Interviewer: How does an antibody grip a patch where lysines and glutamates sit among isoleucines and exposed backbone? That is the problem posed by this site on a PadR family transcriptional regulator from Eubacteriales.

The target sequence is: MENSSPLTEALFYILLAVRTPNHGYGIIQDINEMTGGRVVLGPGTLYGAINSMLTKGWISLYSEDKESRKKKEYLLTKIGREIFEQEVNRLNELVENAKKMAEEKEMRKC

The starting antibody Fv is: VH: QVQLVQSGAEVKKPGASVKVSCKAFGYTFTSNLIHWVRQAPGQGLEWVGWINPDDGETNYAQKFQGRVTMTRDTSISTAYMELSRLRSDDTAVYYCARLNSRKGGLDIWGQGTMVTVSS VL: DIQMTQSPSSVSASVGDRVTIACRASESIIDLLNWYQQRPGKAPQLLIYAASSLQSGVPSRFSGSGSGTDFTLTINSLQPEDFATYYCQQFYFGPVTFGGGTKLEIK

Designer: Every structure and binding outcome here comes from computation, not measurement. Numbering runs sequentially along each chain. Antibody residues are called heavy or light, and the rest belong to the target.

Interviewer: Heavy D54, in CDR-H2, lies against K78 and forms a salt bridge with it. Does heavy D54I help or harm predicted binding?

Designer: It harms it greatly, and no reliable bound arrangement emerges. Isoleucine cannot pair with the lysine's charge, which may be the reason.

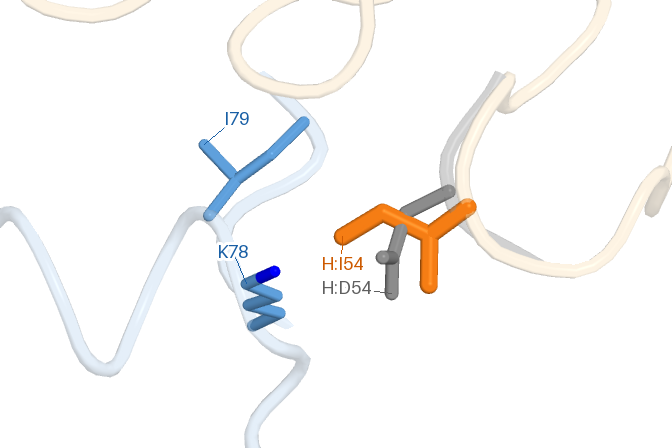
Heavy D54I is overlaid on the earlier pose near target K78 and I79, with the old side chain gray, the new orange and target residues blue. The close-ups each come from a single predicted structure, whose polar contacts are dashed; the text counts only contacts that most of the models share.

Interviewer: In CDR-H1, heavy N32 grazes I79, while heavy L33 rests on G57 and I79. What do heavy N32L and L33I together do to complex formation?

Designer: It is predicted to be strongly disfavoured, with the antibody's placement uncertain. Either change could disturb the loop's fit around I79.

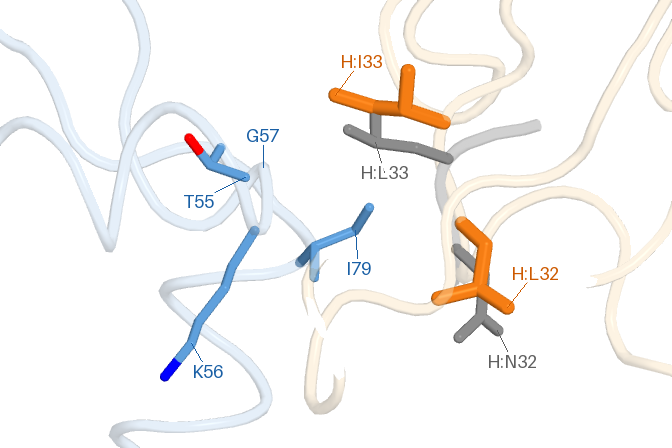
Heavy N32L and L33I appear with target T55, K56, G57 and I79.

Interviewer: Heavy L33P changes only that leucine over G57 and I79. Where does it land relative to the current lead, still the starting design?

Designer: Far below it in the prediction, without a dependable pose. Proline lacks leucine's reach and constrains the backbone, and either could spoil the fit.

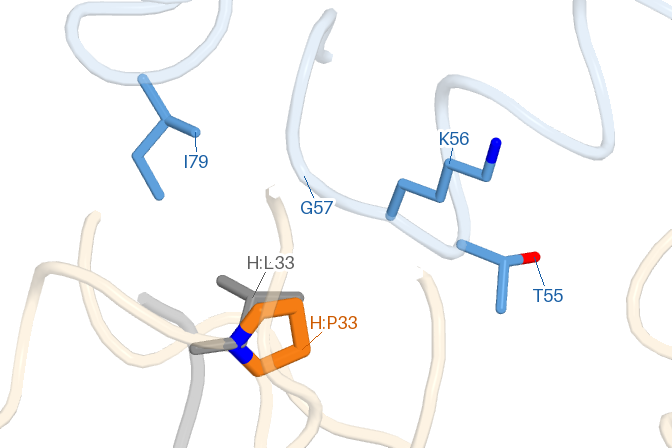
Heavy L33P is shown near target T55, K56, G57 and I79.

Interviewer: Light G94, in CDR-L3, has no consistent target contact. Is light G94L affinity-enhancing, affinity-reducing or neutral?

Designer: Affinity-enhancing, as modelled, so it becomes the current lead. Leucine settles against T55, probably burying surface that glycine leaves uncovered.

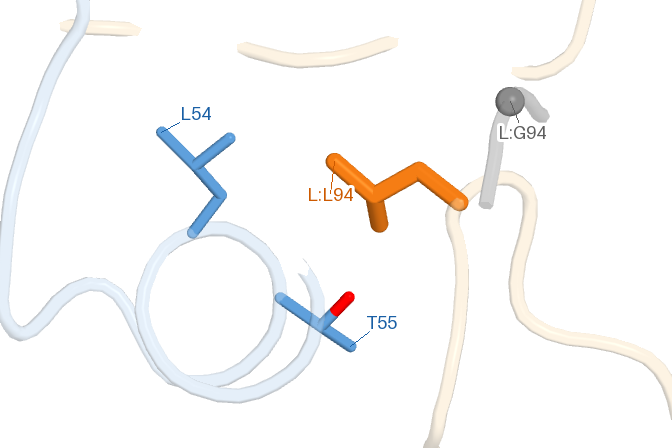
Light G94L is shown beside target L54 and T55.

Interviewer: In this lead, heavy D54 leans on K78 and heavy E57 skims S60. Do heavy D54E and E57H help or harm?

Designer: They harm predicted binding severely, leaving no trustworthy pose. Glutamate keeps the charge, so its extra length may matter, but the histidine could equally be responsible.

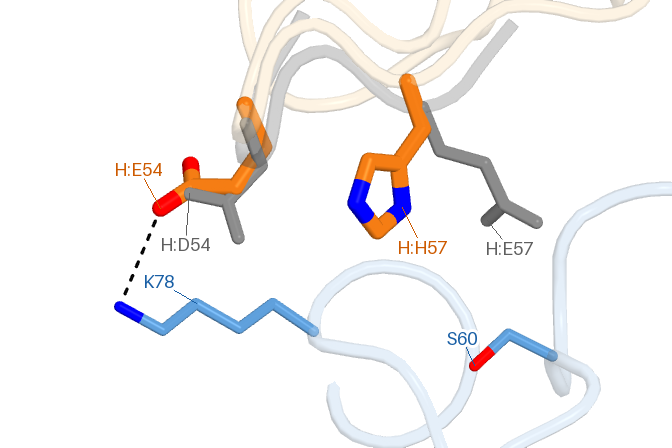
Heavy D54E and E57H appear with target S60 and K78.

Interviewer: Heavy S31 hydrogen-bonds to E82, and heavy E57 just reaches S60. Predict the effect of heavy S31Y with E57K on complex formation.

Designer: It is predicted to be strongly disfavoured. Tyrosine lies against E82 without the hydrogen bond, and lysine still only skims S60. Heavy D54 regains its K78 salt bridge, but heavy T30 loses a hydrogen bond to K78 and heavy L33 loses contact with K56. The ring may displace CDR-H1, though the charge reversal could also contribute.

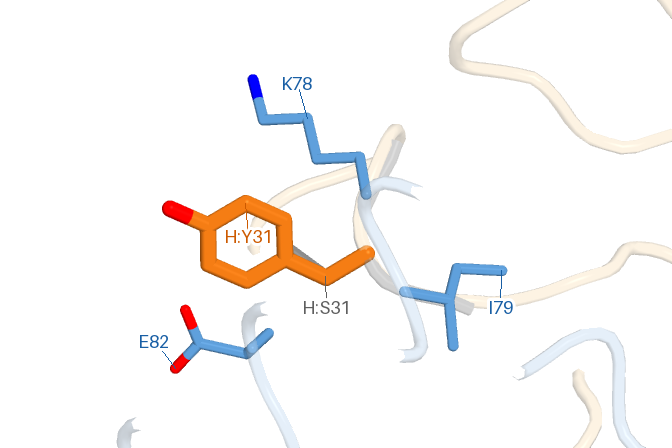
Heavy S31Y is shown with target K78, I79 and E82.

Interviewer: Light F91, in CDR-L3, presses on T55 and K56. Where does light F91V land?

Designer: Far above the current lead in predicted binding, and it takes over. Valine only brushes S52, T55 and K56. However, heavy W50 gains a hydrogen bond to the T55 backbone, while heavy R102 gains one to the P6 backbone and contacts L7. Removing the ring plausibly lets the heavy chain seat better.

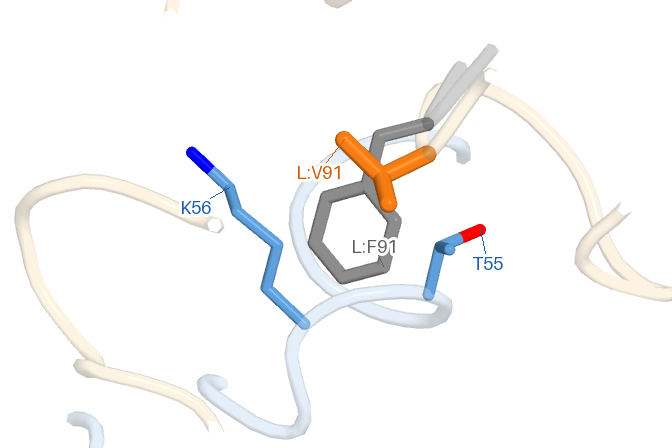
Light F91V is shown beside target T55 and K56.

Interviewer: Heavy N32 makes only glancing contact with I79. How would you classify heavy N32V?

Designer: Affinity-reducing, by prediction. Valine grazes I79 much as asparagine does, so the contacts don't explain the loss.

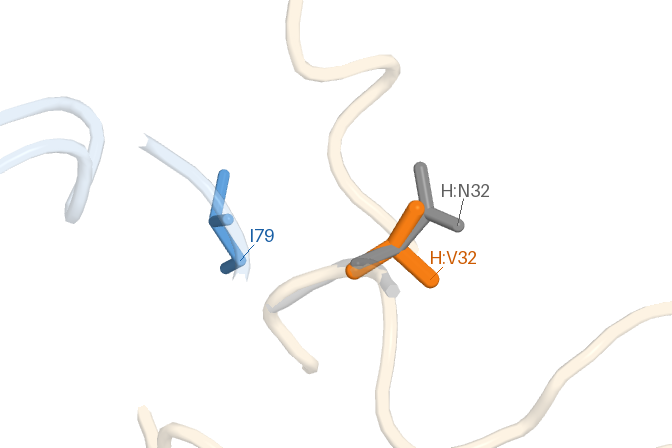
Heavy N32V appears next to target I79.

Interviewer: Light F93 rests on N51, and its backbone hydrogen-bonds to T55. Does light F93M help or harm?

Designer: Neither, really, in the prediction, so the lead stays. The N51 contact goes and the backbone bond remains, suggesting that the ring is dispensable.

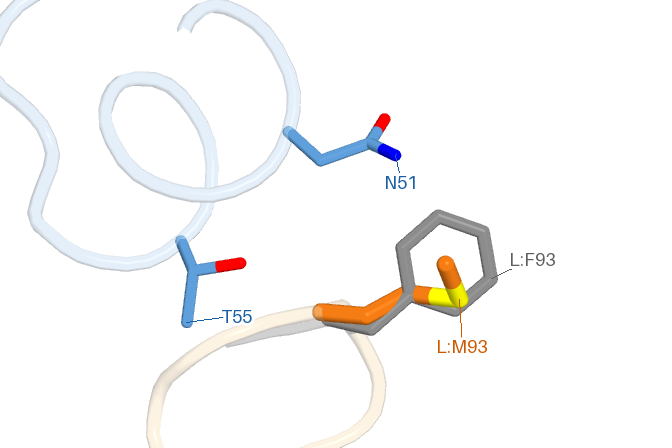
Light F93M is shown with target N51 and T55.

Interviewer: Heavy S101, in CDR-H3, touches I83 and bonds through its backbone to W58. What does heavy S101A do to complex formation?

Designer: It is predicted to leave it essentially unaffected, and serine stays. Alanine keeps both contacts, so the hydroxyl seems to add little.

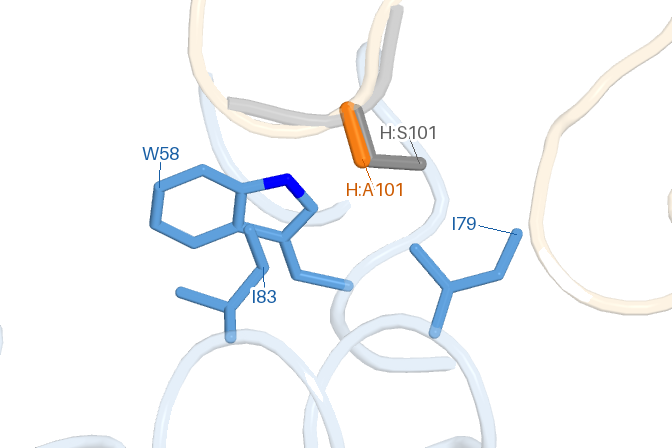
Heavy S101A appears among target W58, I79 and I83.

Interviewer: Heavy S31 bonds to E82, while light Y49, in the framework, has no lasting contact. Where does heavy S31Y with light Y49W land?

Designer: Below the current lead, as computed. Tyrosine lies against K78 and E82, and tryptophan scarcely reaches S5. The hydrogen bonds from heavy positions 30 and 31 disappear again, which casts suspicion on the tyrosine, although neither design isolates it.

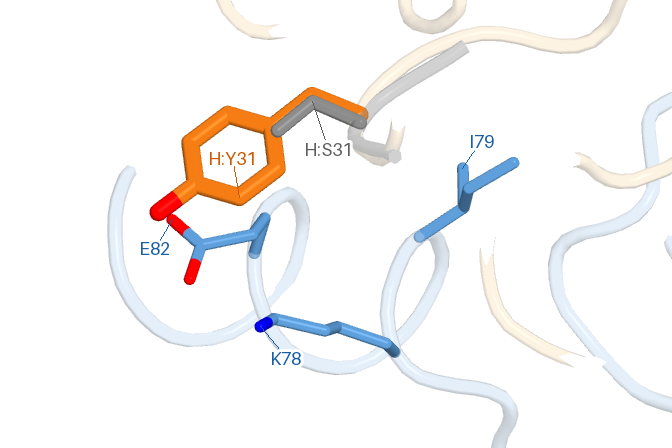
Heavy S31Y is drawn near target K78, I79 and E82.

Interviewer: Light L32, in CDR-L1, brushes S52, and light F93 has its N51 contact and backbone bond to T55. Classify light L32D with F93S.

Designer: Predicted to be affinity-enhancing, and both changes enter the current lead. Aspartate hydrogen-bonds to S52 and forms a salt bridge with K56, while serine keeps just the backbone bond. A carboxylate suits a neighbouring hydroxyl and amine, so it is a plausible source of the gain, but the result belongs to the pair.

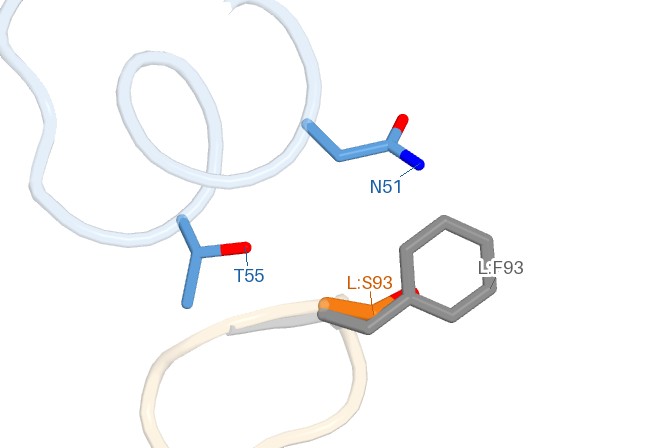
Light F93S is shown beside target N51 and T55.

Interviewer: Heavy L33 now nestles against K56, G57 and I79. Tell me plainly whether heavy L33F helps or harms.

Designer: It harms predicted binding badly. Phenylalanine keeps G57 and I79 but loses K56, and heavy W50 loses its bond to the T55 backbone. The ring is probably too bulky for this spot.

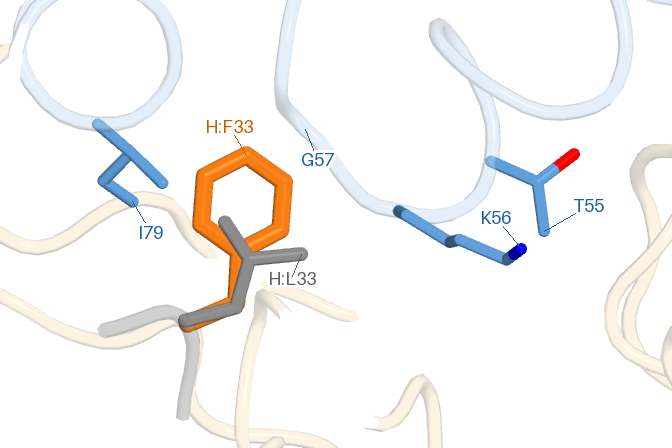
Heavy L33F appears with target T55, K56, G57 and I79.

Interviewer: Heavy W50 bonds to the T55 backbone, and light D32 engages S52 and K56. How do heavy W50S and light D32T affect complex formation?

Designer: It is predicted to be disfavoured. Neither replacement holds a steady contact, and heavy K103 loses its salt bridge with E2. Serine presumably lacks the reach and threonine the charge, but their shares can't be separated.

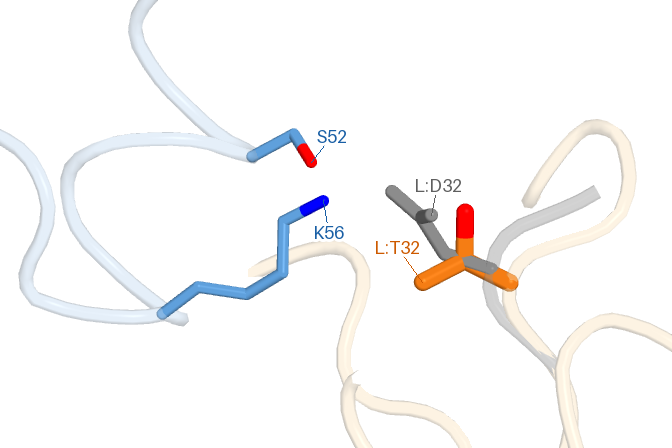
Light D32T is shown near target S52 and K56.

Interviewer: Light V91 sits against K56 in the current lead. Where does light V91L land?

Designer: On par in the prediction, so valine stays. Leucine contacts T55 instead. Either aliphatic side chain seems to fit where phenylalanine may crowd the interface.

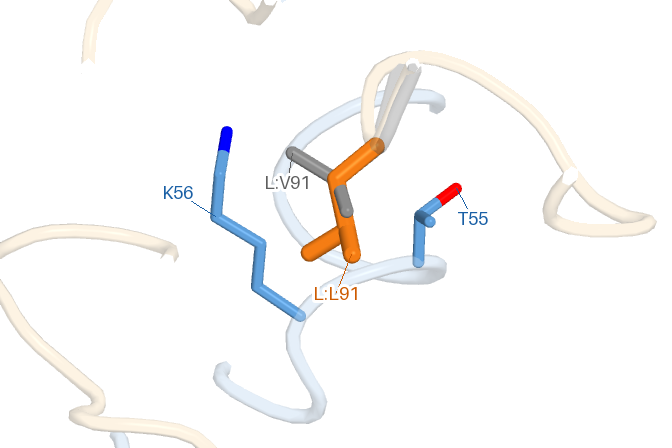
Light V91L is drawn beside target T55 and K56.

Interviewer: In this lead, heavy S101 makes only its backbone bond to W58. How would you classify heavy S101A here?

Designer: Neutral for predicted affinity, and it isn't kept. Alanine preserves the bond and adds contact with I83, apparently too little to matter.

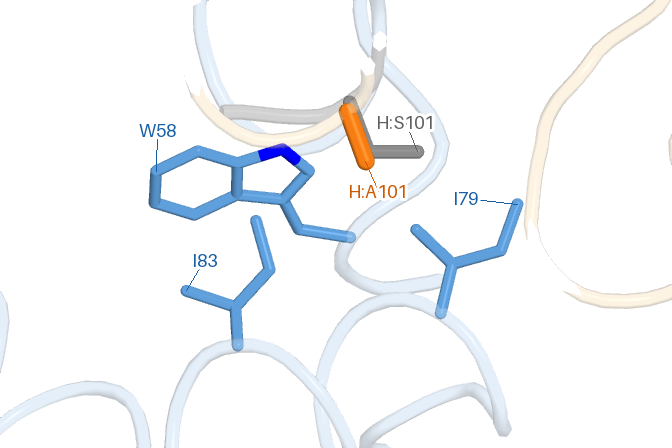
Heavy S101A is shown with target W58, I79 and I83.

Interviewer: Heavy N52, in CDR-H2, lightly touches G57, T77 and I79, and heavy S101 has that W58 bond. Do heavy N52R and S101K help or harm?

Designer: Neither, really, as modelled, so the lead is unchanged. Arginine bonds to the G57 backbone and lies along T77 and I79. Lysine keeps the W58 bond, contacts I79, E82 and I83, and forms a salt bridge with E82. Heavy T30 also settles against K78. The cost of ordering and desolvating two long, charged side chains may cancel those gains.

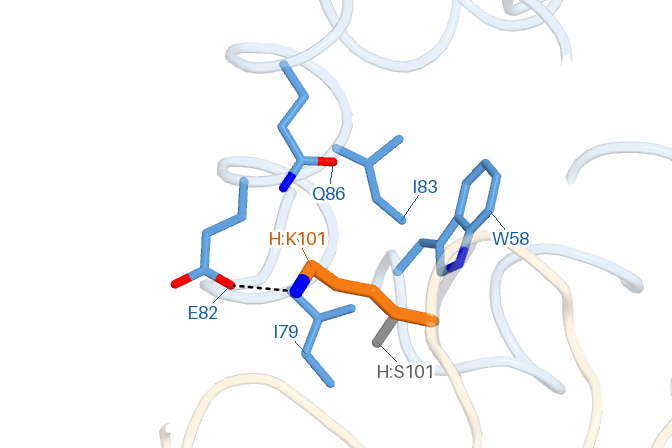
Heavy S101K appears among target W58, I79, E82, I83 and Q86.

Interviewer: Heavy S101Y replaces the same serine, whose backbone bonds to W58. What happens to complex formation?

Designer: It is predicted to be disfavoured. Tyrosine spreads over I79, E82, I83 and Q86 and hydrogen-bonds to Q86, which heavy R102 now touches too. But the W58 bond, which alanine and lysine both preserve, is lost. Accommodating the ring probably shifts the backbone.

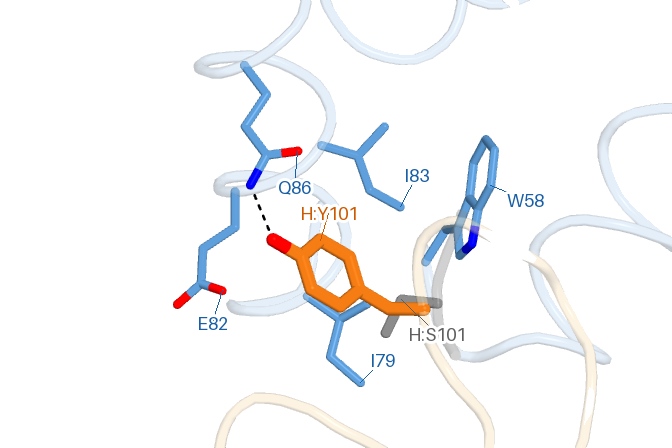
Heavy S101Y is shown with target W58, I79, E82, I83 and Q86.

Interviewer: Which design comes out best overall?

Designer: The one carrying light L32D, F91V, F93S and G94L, with the heavy chain unchanged. It is predicted to bind far better than the start, and its interface is modelled with confidence.

Its sequence is: VH: QVQLVQSGAEVKKPGASVKVSCKAFGYTFTSNLIHWVRQAPGQGLEWVGWINPDDGETNYAQKFQGRVTMTRDTSISTAYMELSRLRSDDTAVYYCARLNSRKGGLDIWGQGTMVTVSS VL: DIQMTQSPSSVSASVGDRVTIACRASESIIDDLNWYQQRPGKAPQLLIYAASSLQSGVPSRFSGSGSGTDFTLTINSLQPEDFATYYCQQVYSLPVTFGGGTKLEIK

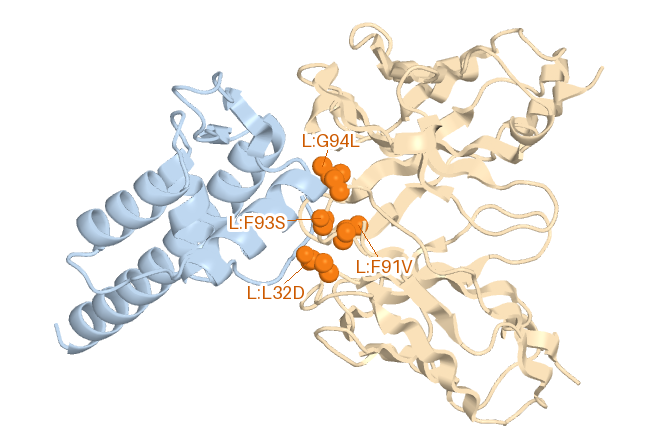
The whole final complex shows the target in pale blue and the antibody in pale orange, with side chains that differ from the start as orange spheres.

Interviewer: So what does this target want from a binder?

Designer: Around S52, T55 and K56, the predictions favour an aspartate at light 32, valine or leucine at light 91, and leucine at light 94. Light 92 through 94 bond to T55 through their backbone, and the side chain at light 93 appears tolerant of change. Heavy W50 bonds to the T55 backbone, heavy L99 rests on K56, and heavy L33 fits across K56, G57 and I79.

At K78 and E82, they favour short polar side chains, namely heavy T30, S31 and the acidic D54. In CDR-H3, serine or alanine is enough at heavy 101 to keep the backbone bond to W58. Heavy R102 bonds to the S5 and P6 backbone while lying against L7, W58 and I83, and heavy N100 and K103 pair with E2.

The predictions argue against aromatic rings at light 91, heavy 33, heavy 101 and probably heavy 31, and against proline at heavy 33, valine at heavy 32 and isoleucine at heavy 54. They favour side chains that fit while preserving the surrounding hydrogen bonds over those that simply touch more of the target.